Mutating a nanobody against a bacterial nucleoside triphosphate pyrophosphatase

The target is a bacterial nucleoside triphosphate pyrophosphatase: MSEAPSPRLVLASRSPQRRRILELLGVPFAVRVAEVDEHDLGDPTEAALANARRKARAVAGQLEHSVRQGADGHAERAGRRSKGAQSLSTDAPSLSELPILASDTVVALDGQVLGAPARPAEAARFLRALSGRRHEVVSAVCLLVPGACERTAVSGAQVQFRALDEATVAWYVASREWQGRAGGYAIQLRGMALVERLEGDPTAVVGLPVPALLELWPGLLHGEPPPPA

The starting design is a nanobody: QVQLVESGGGLVQPGGSLRLSCAASGRASFGDNSVFMAWFRQAPGQGLEAVATIFGILDLLYYADSVKGRFTISRDNSKNTLYLQMNSLRAEDTAVYYCAALGFSSNGRLYWGQGTLVTVSS

Predicted structure:
């Protein structure tokens, strides 16, 4: 079968792990991404919530703009109602009617956010700071239903690192697994070996907190629409 | 206490196959309390490498690029055992292989097996 099921939501994320989670839950979706400035200052939970909202709003704006272009972009009129010519714009307007799901994941030590390190030296510094200590991972989800208020939820976990000697730090930095990762590590990869203990919601650590998502959308797995805001 | 015990290592020729097993004993099981289950390896003089991982809650799998298409990680909850099927073995796969589980018990700790040696040599 070559046709995919019609999407039930727009995922506002490029994360492979978030896409994979929705696939495993059996939820058809479309992906749209908009670049936003992520702000990692202040309280980690508020930072994750704000970033998730910005991603959802940015995608909503893109989809609304596409609808306005479709409604205005009739540069053809009489013969212009050819169905073949119009089919190209139909997908964008239909996406604008779907709920938008965004997520953001923040790693924090002592209340201070550790973003994605840009350089090997920064990655090493993060690992040394986390060494032998407990840190927090917070994931926020934002569900934006067209014509309704956005809704948000958070979930989190506490992660305890082993004491890391310099050989271990160098080993992990050389793996390059730190690139693009909040906190500078990937728990599902070599980063597992840095960890002594994990408590809380492991789906928050992977990047899409399923309990929080189902709190916002209890009927998601049964094909039901999201509740009104 | 919780123990992870690997078996199935040995000497094999290049192109051969082995299946590693990791049996869990004690109060925990791979199916109920394990968040991440993994095989790691360490070749002589090398650092530890993550070979294959299961995120147990969602059955998400990761494989190192060096083993994709040749190795398969799996588990059997009824036998409380994690497996690594290794096909098309190469000399570079020679290493001590370790089983690991994070979140294996109610205290959320990471546990390691003792390791099993795999030697790929003609």
């Amino acid at each position: 079968m070559s046709e995919a099921p019609s999407p039930r939501l727009v995922l506002a994320s490029r994360s492979p792990q978030r896409r994979r989670i929705l696939e495993l839950l059996g939820v058809p979706f479309a992906v749209r991404v908009a670049e936003v400035d992520e702000h990692d200052l202040g309280d980690p939970t508020e930072a994750a919530l704000a970033n998730a909202r910005r991603k959802a709003r940015a995608v909503a704006g893109q989809l609304e703009h596409s609808v306005r272009q479709g409604a205005d972009g009739h540069a053809e009129r009489a013969g212009r109602r050819s169905k073949g010519a119009q089919s190209l714009s139909t997908d964008a307007p239909s996406l604008s009617e779907l709920p938008i799901l965004a997520s953001d994941t923040v790693v924090a030590l002592d209340g201070q956010v550790l973003g994605a390190p840009a350089r090997p030296a920064e990655a090493a510094r993060f690992l040394r700071a986390l060494s032998g200590r407990r840190h927090e991972v917070v994931s926020a989800v934002c569900l934006l239903v067209p014509g309704a208020c956005e809704r948000t939820a958070v979930s989190g976990a506490q992660v305890q690192f082993r004491a890391l000697d310099e050989a271990t730090v160098a080993w992990y930095v050389a793996s390059r697994e730190w690139q693009g990762r909040a906190g500078g590590y990937a728990i599902q990869l070599r980063g597992m070996a840095l960890v002594e203990r994990l408590e809380g919601d492991p789906t928050a650590v992977v990047g899409l907190p399923v309990p929080a998502l189902l709190e916002l959308w209890p009927g998601l797995l049964h094909g039901e629409p999201p509740p009104p805001a | 206490q919780v123990q992870l015990v690997e078996s199935g290592g040995g000497l094999v020729q290049p192109g051969g196959s082995l299946r590693l097993s990791c049996a869990a004993s004690g109060r925990a099981s791979f199916g109920d309390n394990s968040v991440f289950m993994a095989w790691f390896r360490q070749a002589p003089g090398q650092g530890l490498e993550a070979v294959a991982t299961i995120f147990g809650i969602l059955d998400l799998l990761y494989y190192a690029d060096s083993v994709k298409g040749r190795f398969t990680i799996s588990r059997d909850n009824s036998k409380n055992t994690l497996y690594l099927q290794m096909n098309s073995l190469r000399a570079e796969d020679t290493a001590v292989y370790y089983c690991a589980a994070l979140g294996f018990s109610s205290n959320g700790r990471l546990y390691w097996g003792q390791g099993t040696l795999v030697t790929v040599s003609s």

Residues are numbered sequentially along each chain, not by an antibody scheme. Every structure and outcome here is computed, with nothing measured in a lab.

The starting design covers a largely hydrophobic surface. Binder F36, A38, F40, L102 and L110 gather around target M192, while the framework also meets target W171, L189, R190 and A193. In CDR2, T53 hydrogen-bonds to the backbone of target Q188, F55 rests on target P202, T203 and V206, and L58 and L60 reach the helix carrying target R20, I21 and L24. The CDR3 backbone hydrogen-bonds along the target strand from E196 to L198.

Each round mutates the parent sequence, meaning the best design so far.

1. The predicted status of F36Y with L110E is greatly diminished affinity. In the parent sequence, F36 touches target I187, Q188 and M192, and L110 also lies against M192. The variant cannot be placed reliably, so its contacts are unknown. Adding a hydroxyl and a charge to this greasy patch plausibly makes it costly to bury. Both mutations are dropped.

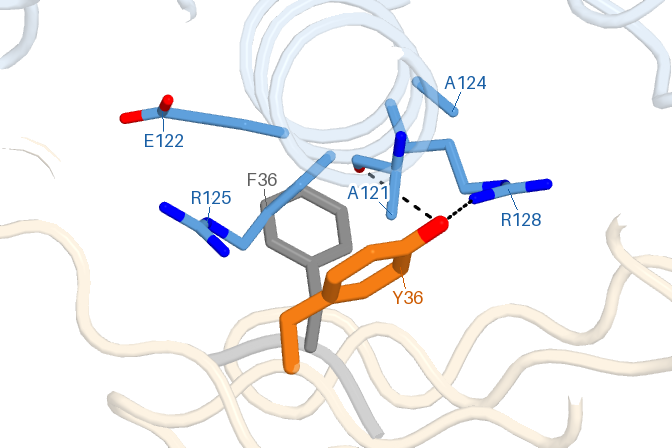
F36Y near target E122, R125 and R128, with the old binder laid onto the new pose, the old side chain gray, the new one orange and target residues blue. Only one of the repeated predictions is pictured each time, with dashes for its possible hydrogen bonds; the text goes by what most predictions agree on, which may be fewer bonds.

2. Under R109W and L110W, predicted binding is severely impaired. Binder R109 originally sits beside the like-charged target R197, but removing that charge in this pair yields no dependable pose. Two tryptophans may be too bulky where binder L110 pairs its backbone with target E196. The parent sequence stands.

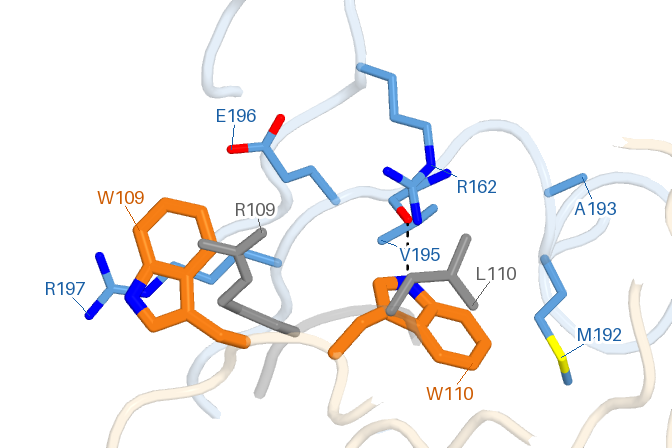
R109W and L110W with target M192, A193, E196 and R197.

3. L58I with N107W makes predicted binding stronger. Where L58 touches only target I21, I58 meets target Q17, R20, I21, L24 and V206, and its backbone hydrogen-bonds to R20. Position 107 loses its backbone bond to target R197. Elsewhere, binder F104 gains target L198 and E199, while F55 loses target P202 and T203. Better seating against the helix may explain the gain, although neither mutation is tested alone. Both are carried forward.

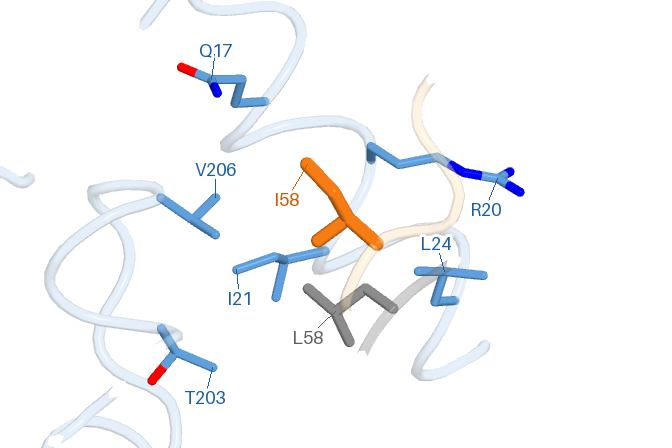
L58I with target Q17, R20, I21, L24 and V206.

4. Looking at G103L with G108T, the computed verdict is strongly unfavorable. G103 grazes target L198, whereas L103 has no lasting partner. T108 trades the glycine's backbone bond to target R197 for hydrogen bonds and packing with L198. However, binder I58 loses its hold on target Q17 and V206 and its bond to R20, suggesting that bulk in CDR3 can unseat CDR2. Neither is kept.

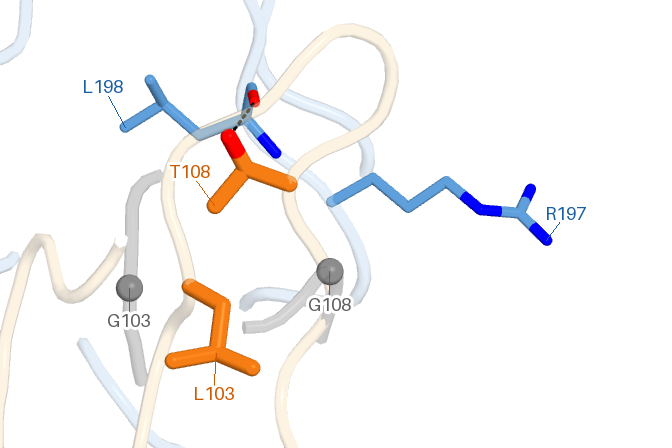
G103L and G108T with target R197 and L198.

5. As a variant of the parent sequence, A100S with R109Q is predicted to be a much weaker binder. Position 100 only brushes target M192 in either form. Q109 escapes the repulsion from target R197 but largely lets go of E196, and binder L102 loses target M192. Looser packing may outweigh the charge relief, and the pair is discarded.

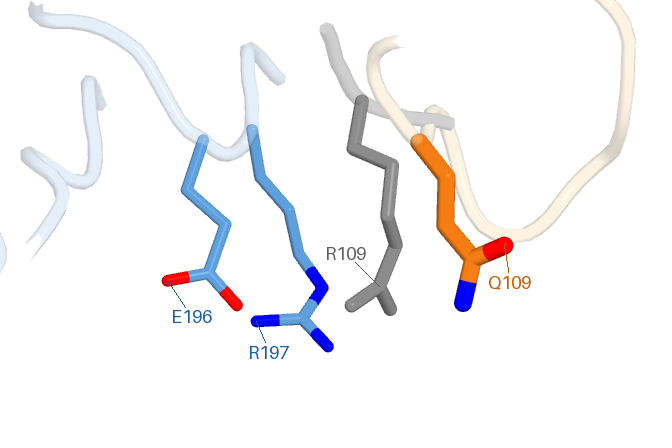
R109Q with target E196 and R197.

6. For the G103L and G108L variant, binding is expected to deteriorate sharply. The parent glycines lie against target L198 and R197, and no trustworthy pose emerges with leucines there. The loop may need glycine's small size or backbone freedom to approach the strand. The glycines stay.

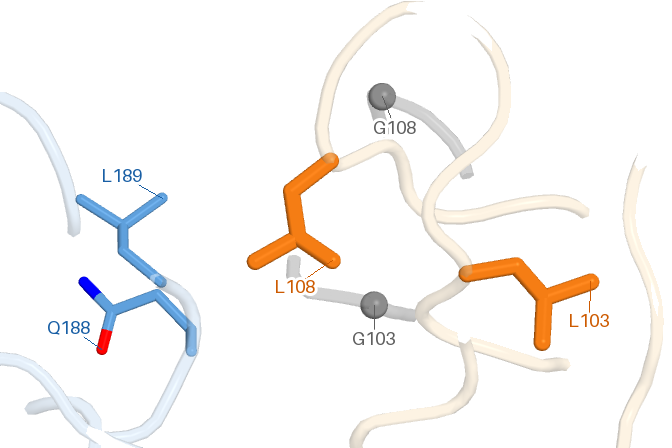
G103L and G108L near target Q188 and L189, with the old binder laid onto the new pose.

7. With G103F and G108W, predicted affinity is greatly diminished. Aromatic rings replace the same glycines beside target R197 and L198, and again the binder's placement is uncertain. Crowding is a reasonable inference, though there are no reliable new contacts to confirm it. Both mutations are rejected.

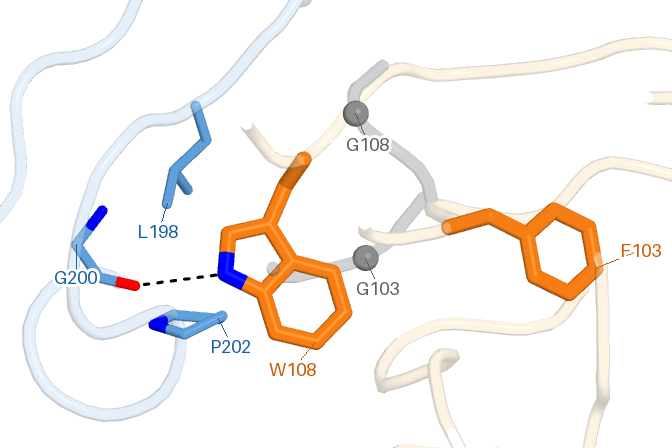
G103F and G108W near target L198, G200 and P202, with the old binder laid onto the new pose.

8. Under F36L and S106P, modelled binding is improved. L36 keeps the phenylalanine's contacts with target I187, Q188 and M192 but gives up L198. Position 106 has no stable target contact before or after. The contacts do not explain the gain: leucine may fit more comfortably, or proline may stiffen CDR3 in a useful shape. Both enter the parent sequence.

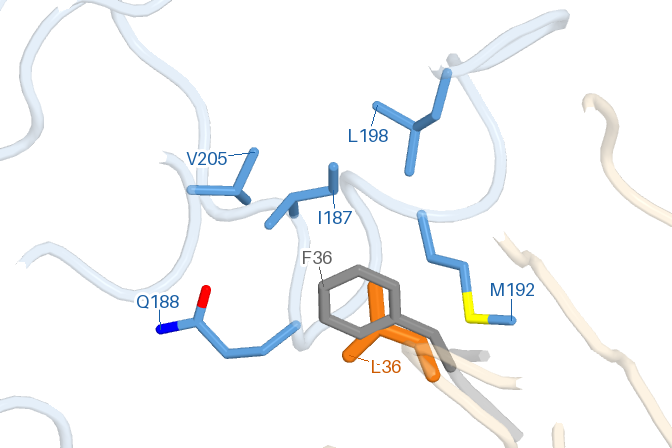
F36L with target I187, Q188, M192 and L198.

9. F104W with L110E makes predicted binding far weaker. Binder F104 nestles among target A157, V205 and the stretch from L198 to P202, while L110 covers target M192 and A193. The variant has no reliable pose and is dropped. L110E also appears in round 1, which casts suspicion on burying its charge, but the larger ring at 104 could contribute.

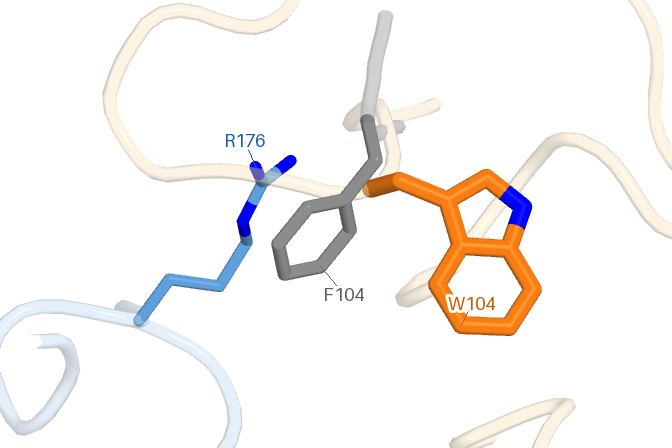
F104W near target R176, with the old binder laid onto the new pose.

10. For G103L with G108D, the predicted binding verdict is very unfavorable. L103 loses the glycine's light touch on target L198, and D108 gives up backbone pairing with L198, merely skimming R197. Binder R109 gains a salt bridge to target E196, yet F55 and I58 both leave target Q17. The pair is discarded. Because both glycines always change together, either position could be responsible for these losses.

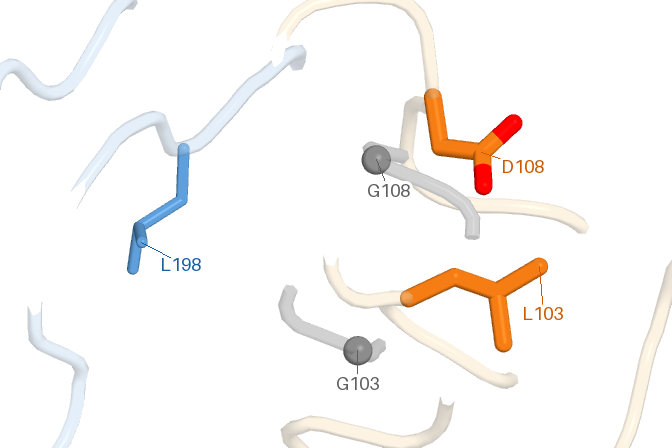
G103L and G108D with target L198.

11. Relative to the parent sequence, F55Q with A101L is modelled as a far weaker binder. F55 lies against target Q17 and V206, whereas Q55 meets Q188 instead. L101 touches target M192 as faintly as the alanine does, and neighboring binder L102 loses M192. Reduced hydrophobic cover at either site is a plausible cause. Neither mutation is retained.

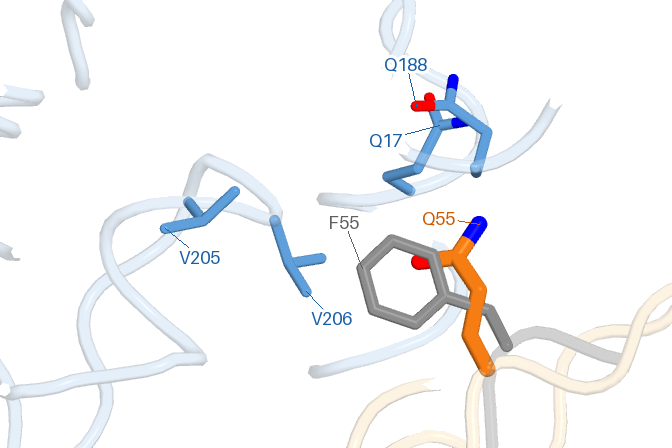
F55Q with target Q17, Q188, V205 and V206.

12. For the S34R and W107G variant, binding is predicted to improve. Neither old residue holds a consistent target contact. Now R34 rests on target G200, and G107 restores the backbone hydrogen bond to target R197 lost in round 3. The pose shifts, taking binder F55 away from target Q17 and onto Q188, P202 and T203. The gain may come from either new contact or from this reseating. Both mutations are carried forward, showing that a residue inherited from a successful pair can be worth revisiting.

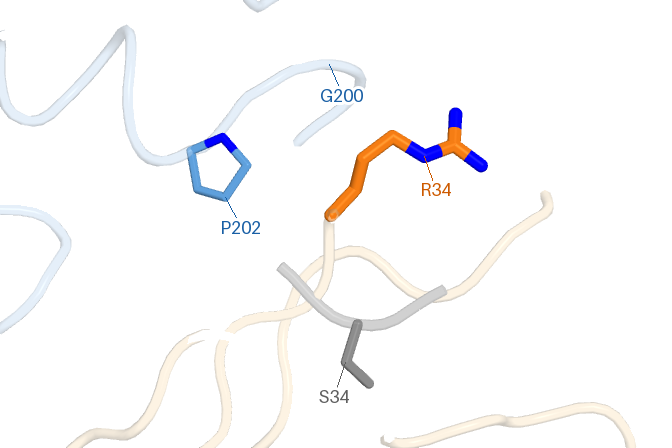
S34R near target G200 and P202, with the old binder laid onto the new pose.

13. The computed status of I57M with Y62Q is much lower affinity. M57 keeps target V210 but exchanges P211 for T203. Q62 keeps target Q188 but exchanges L24 for L189. Binder T53 also loses its hydrogen bond to target Q188, and R34 leaves target G200. The branched and aromatic originals may help hold the wider interface in register, and they stay.

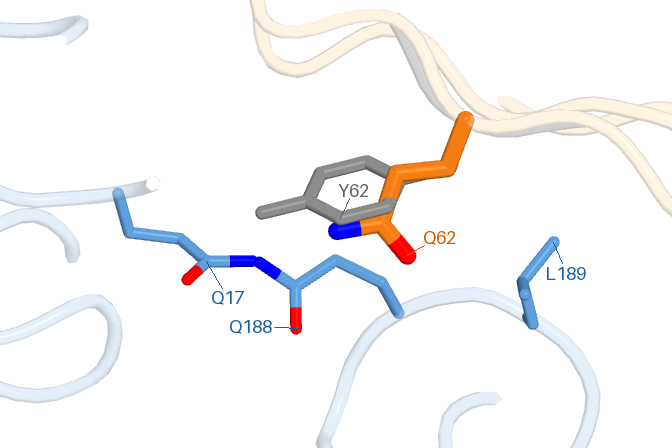
Y62Q near target Q17, Q188 and L189, with the old binder laid onto the new pose.

14. Under V35I and L36F, predicted binding is heavily impaired. Position 35 has no firm target contact either way. F36 keeps the leucine's contacts with target I187, M192 and P202 and adds Q188, L198 and V206, so lost contacts cannot explain the result. Together with round 8, this suggests that leucine fits better, although each comparison includes a second mutation. The parent sequence is unchanged.

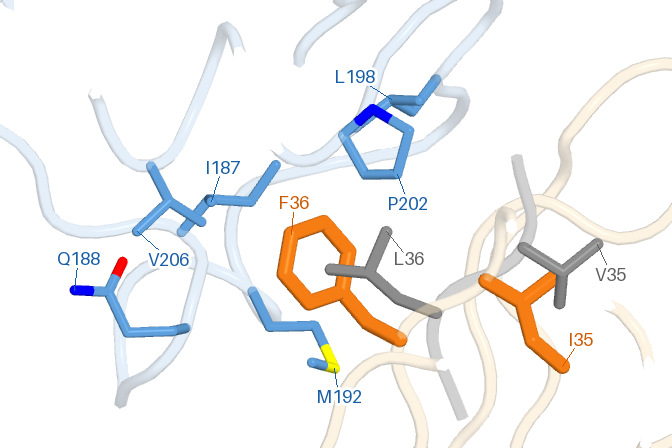
V35I and L36F with target I187, Q188, M192, L198, P202 and V206.

15. I57W with L102Y makes predicted binding much weaker. W57 touches target V210 and P211 just as isoleucine does. Y102 keeps target I187 and M192 but loses the leucine's reach to V195, R197 and L198, and binder R34 leaves target G200. A rigid, polar-tipped ring may suit this hydrophobic site poorly, though a cost from W57 cannot be excluded. Both are dropped.

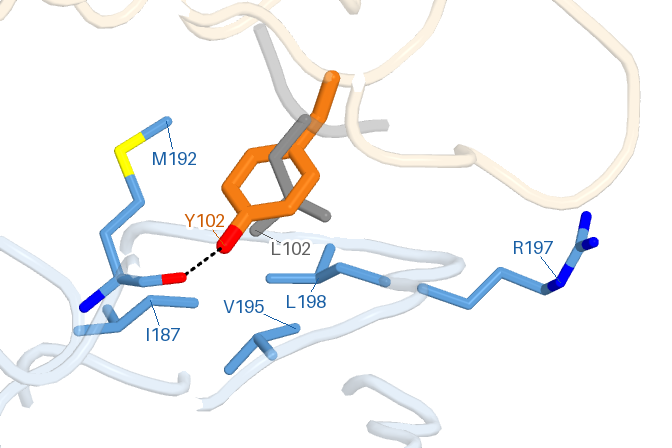
L102Y with target I187, M192, V195, R197 and L198.

The best design comes from round 12 and is predicted to bind far better than the start. It carries S34R, F36L, L58I, S106P and N107G: QVQLVESGGGLVQPGGSLRLSCAASGRASFGDNRVLMAWFRQAPGQGLEAVATIFGIIDLLYYADSVKGRFTISRDNSKNTLYLQMNSLRAEDTAVYYCAALGFSPGGRLYWGQGTLVTVSS

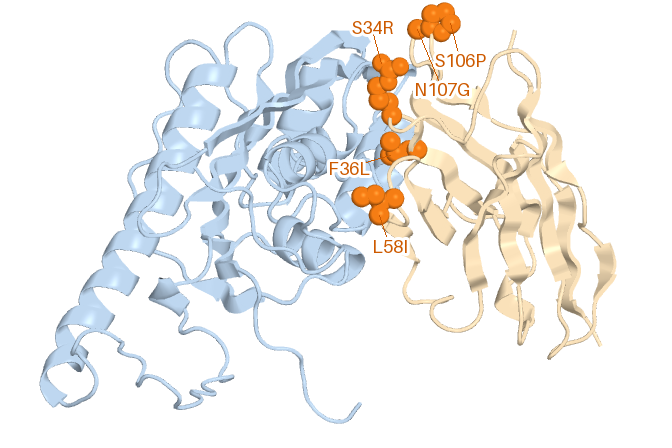
The whole final complex, with the target pale blue, the binder pale orange and side chains that differ from the start as orange spheres.

The predictions favor a binder that surrounds target M192 with hydrophobic side chains: leucines at 36, 102 and 110, supported by A38 and F40. In CDR2 they favor aromatic F55 and Y62, the T53 hydrogen bond to target Q188, and aliphatic I57, I58 and L60 against the target helices. They also favor glycines at binder 103, 107 and 108, the latter two bonding through their backbones to target R197 and L198. Binder R34 and P106 accompany predicted gains, but their separate contributions are unknown.

The changes to avoid, all judged in pairs, are replacing glycines 103 and 108, putting charge or bulky rings in place of the leucines around target M192, and swapping the CDR2 aromatics for glutamine. This target appears to prefer snug hydrophobic packing and a close backbone approach over larger side chains.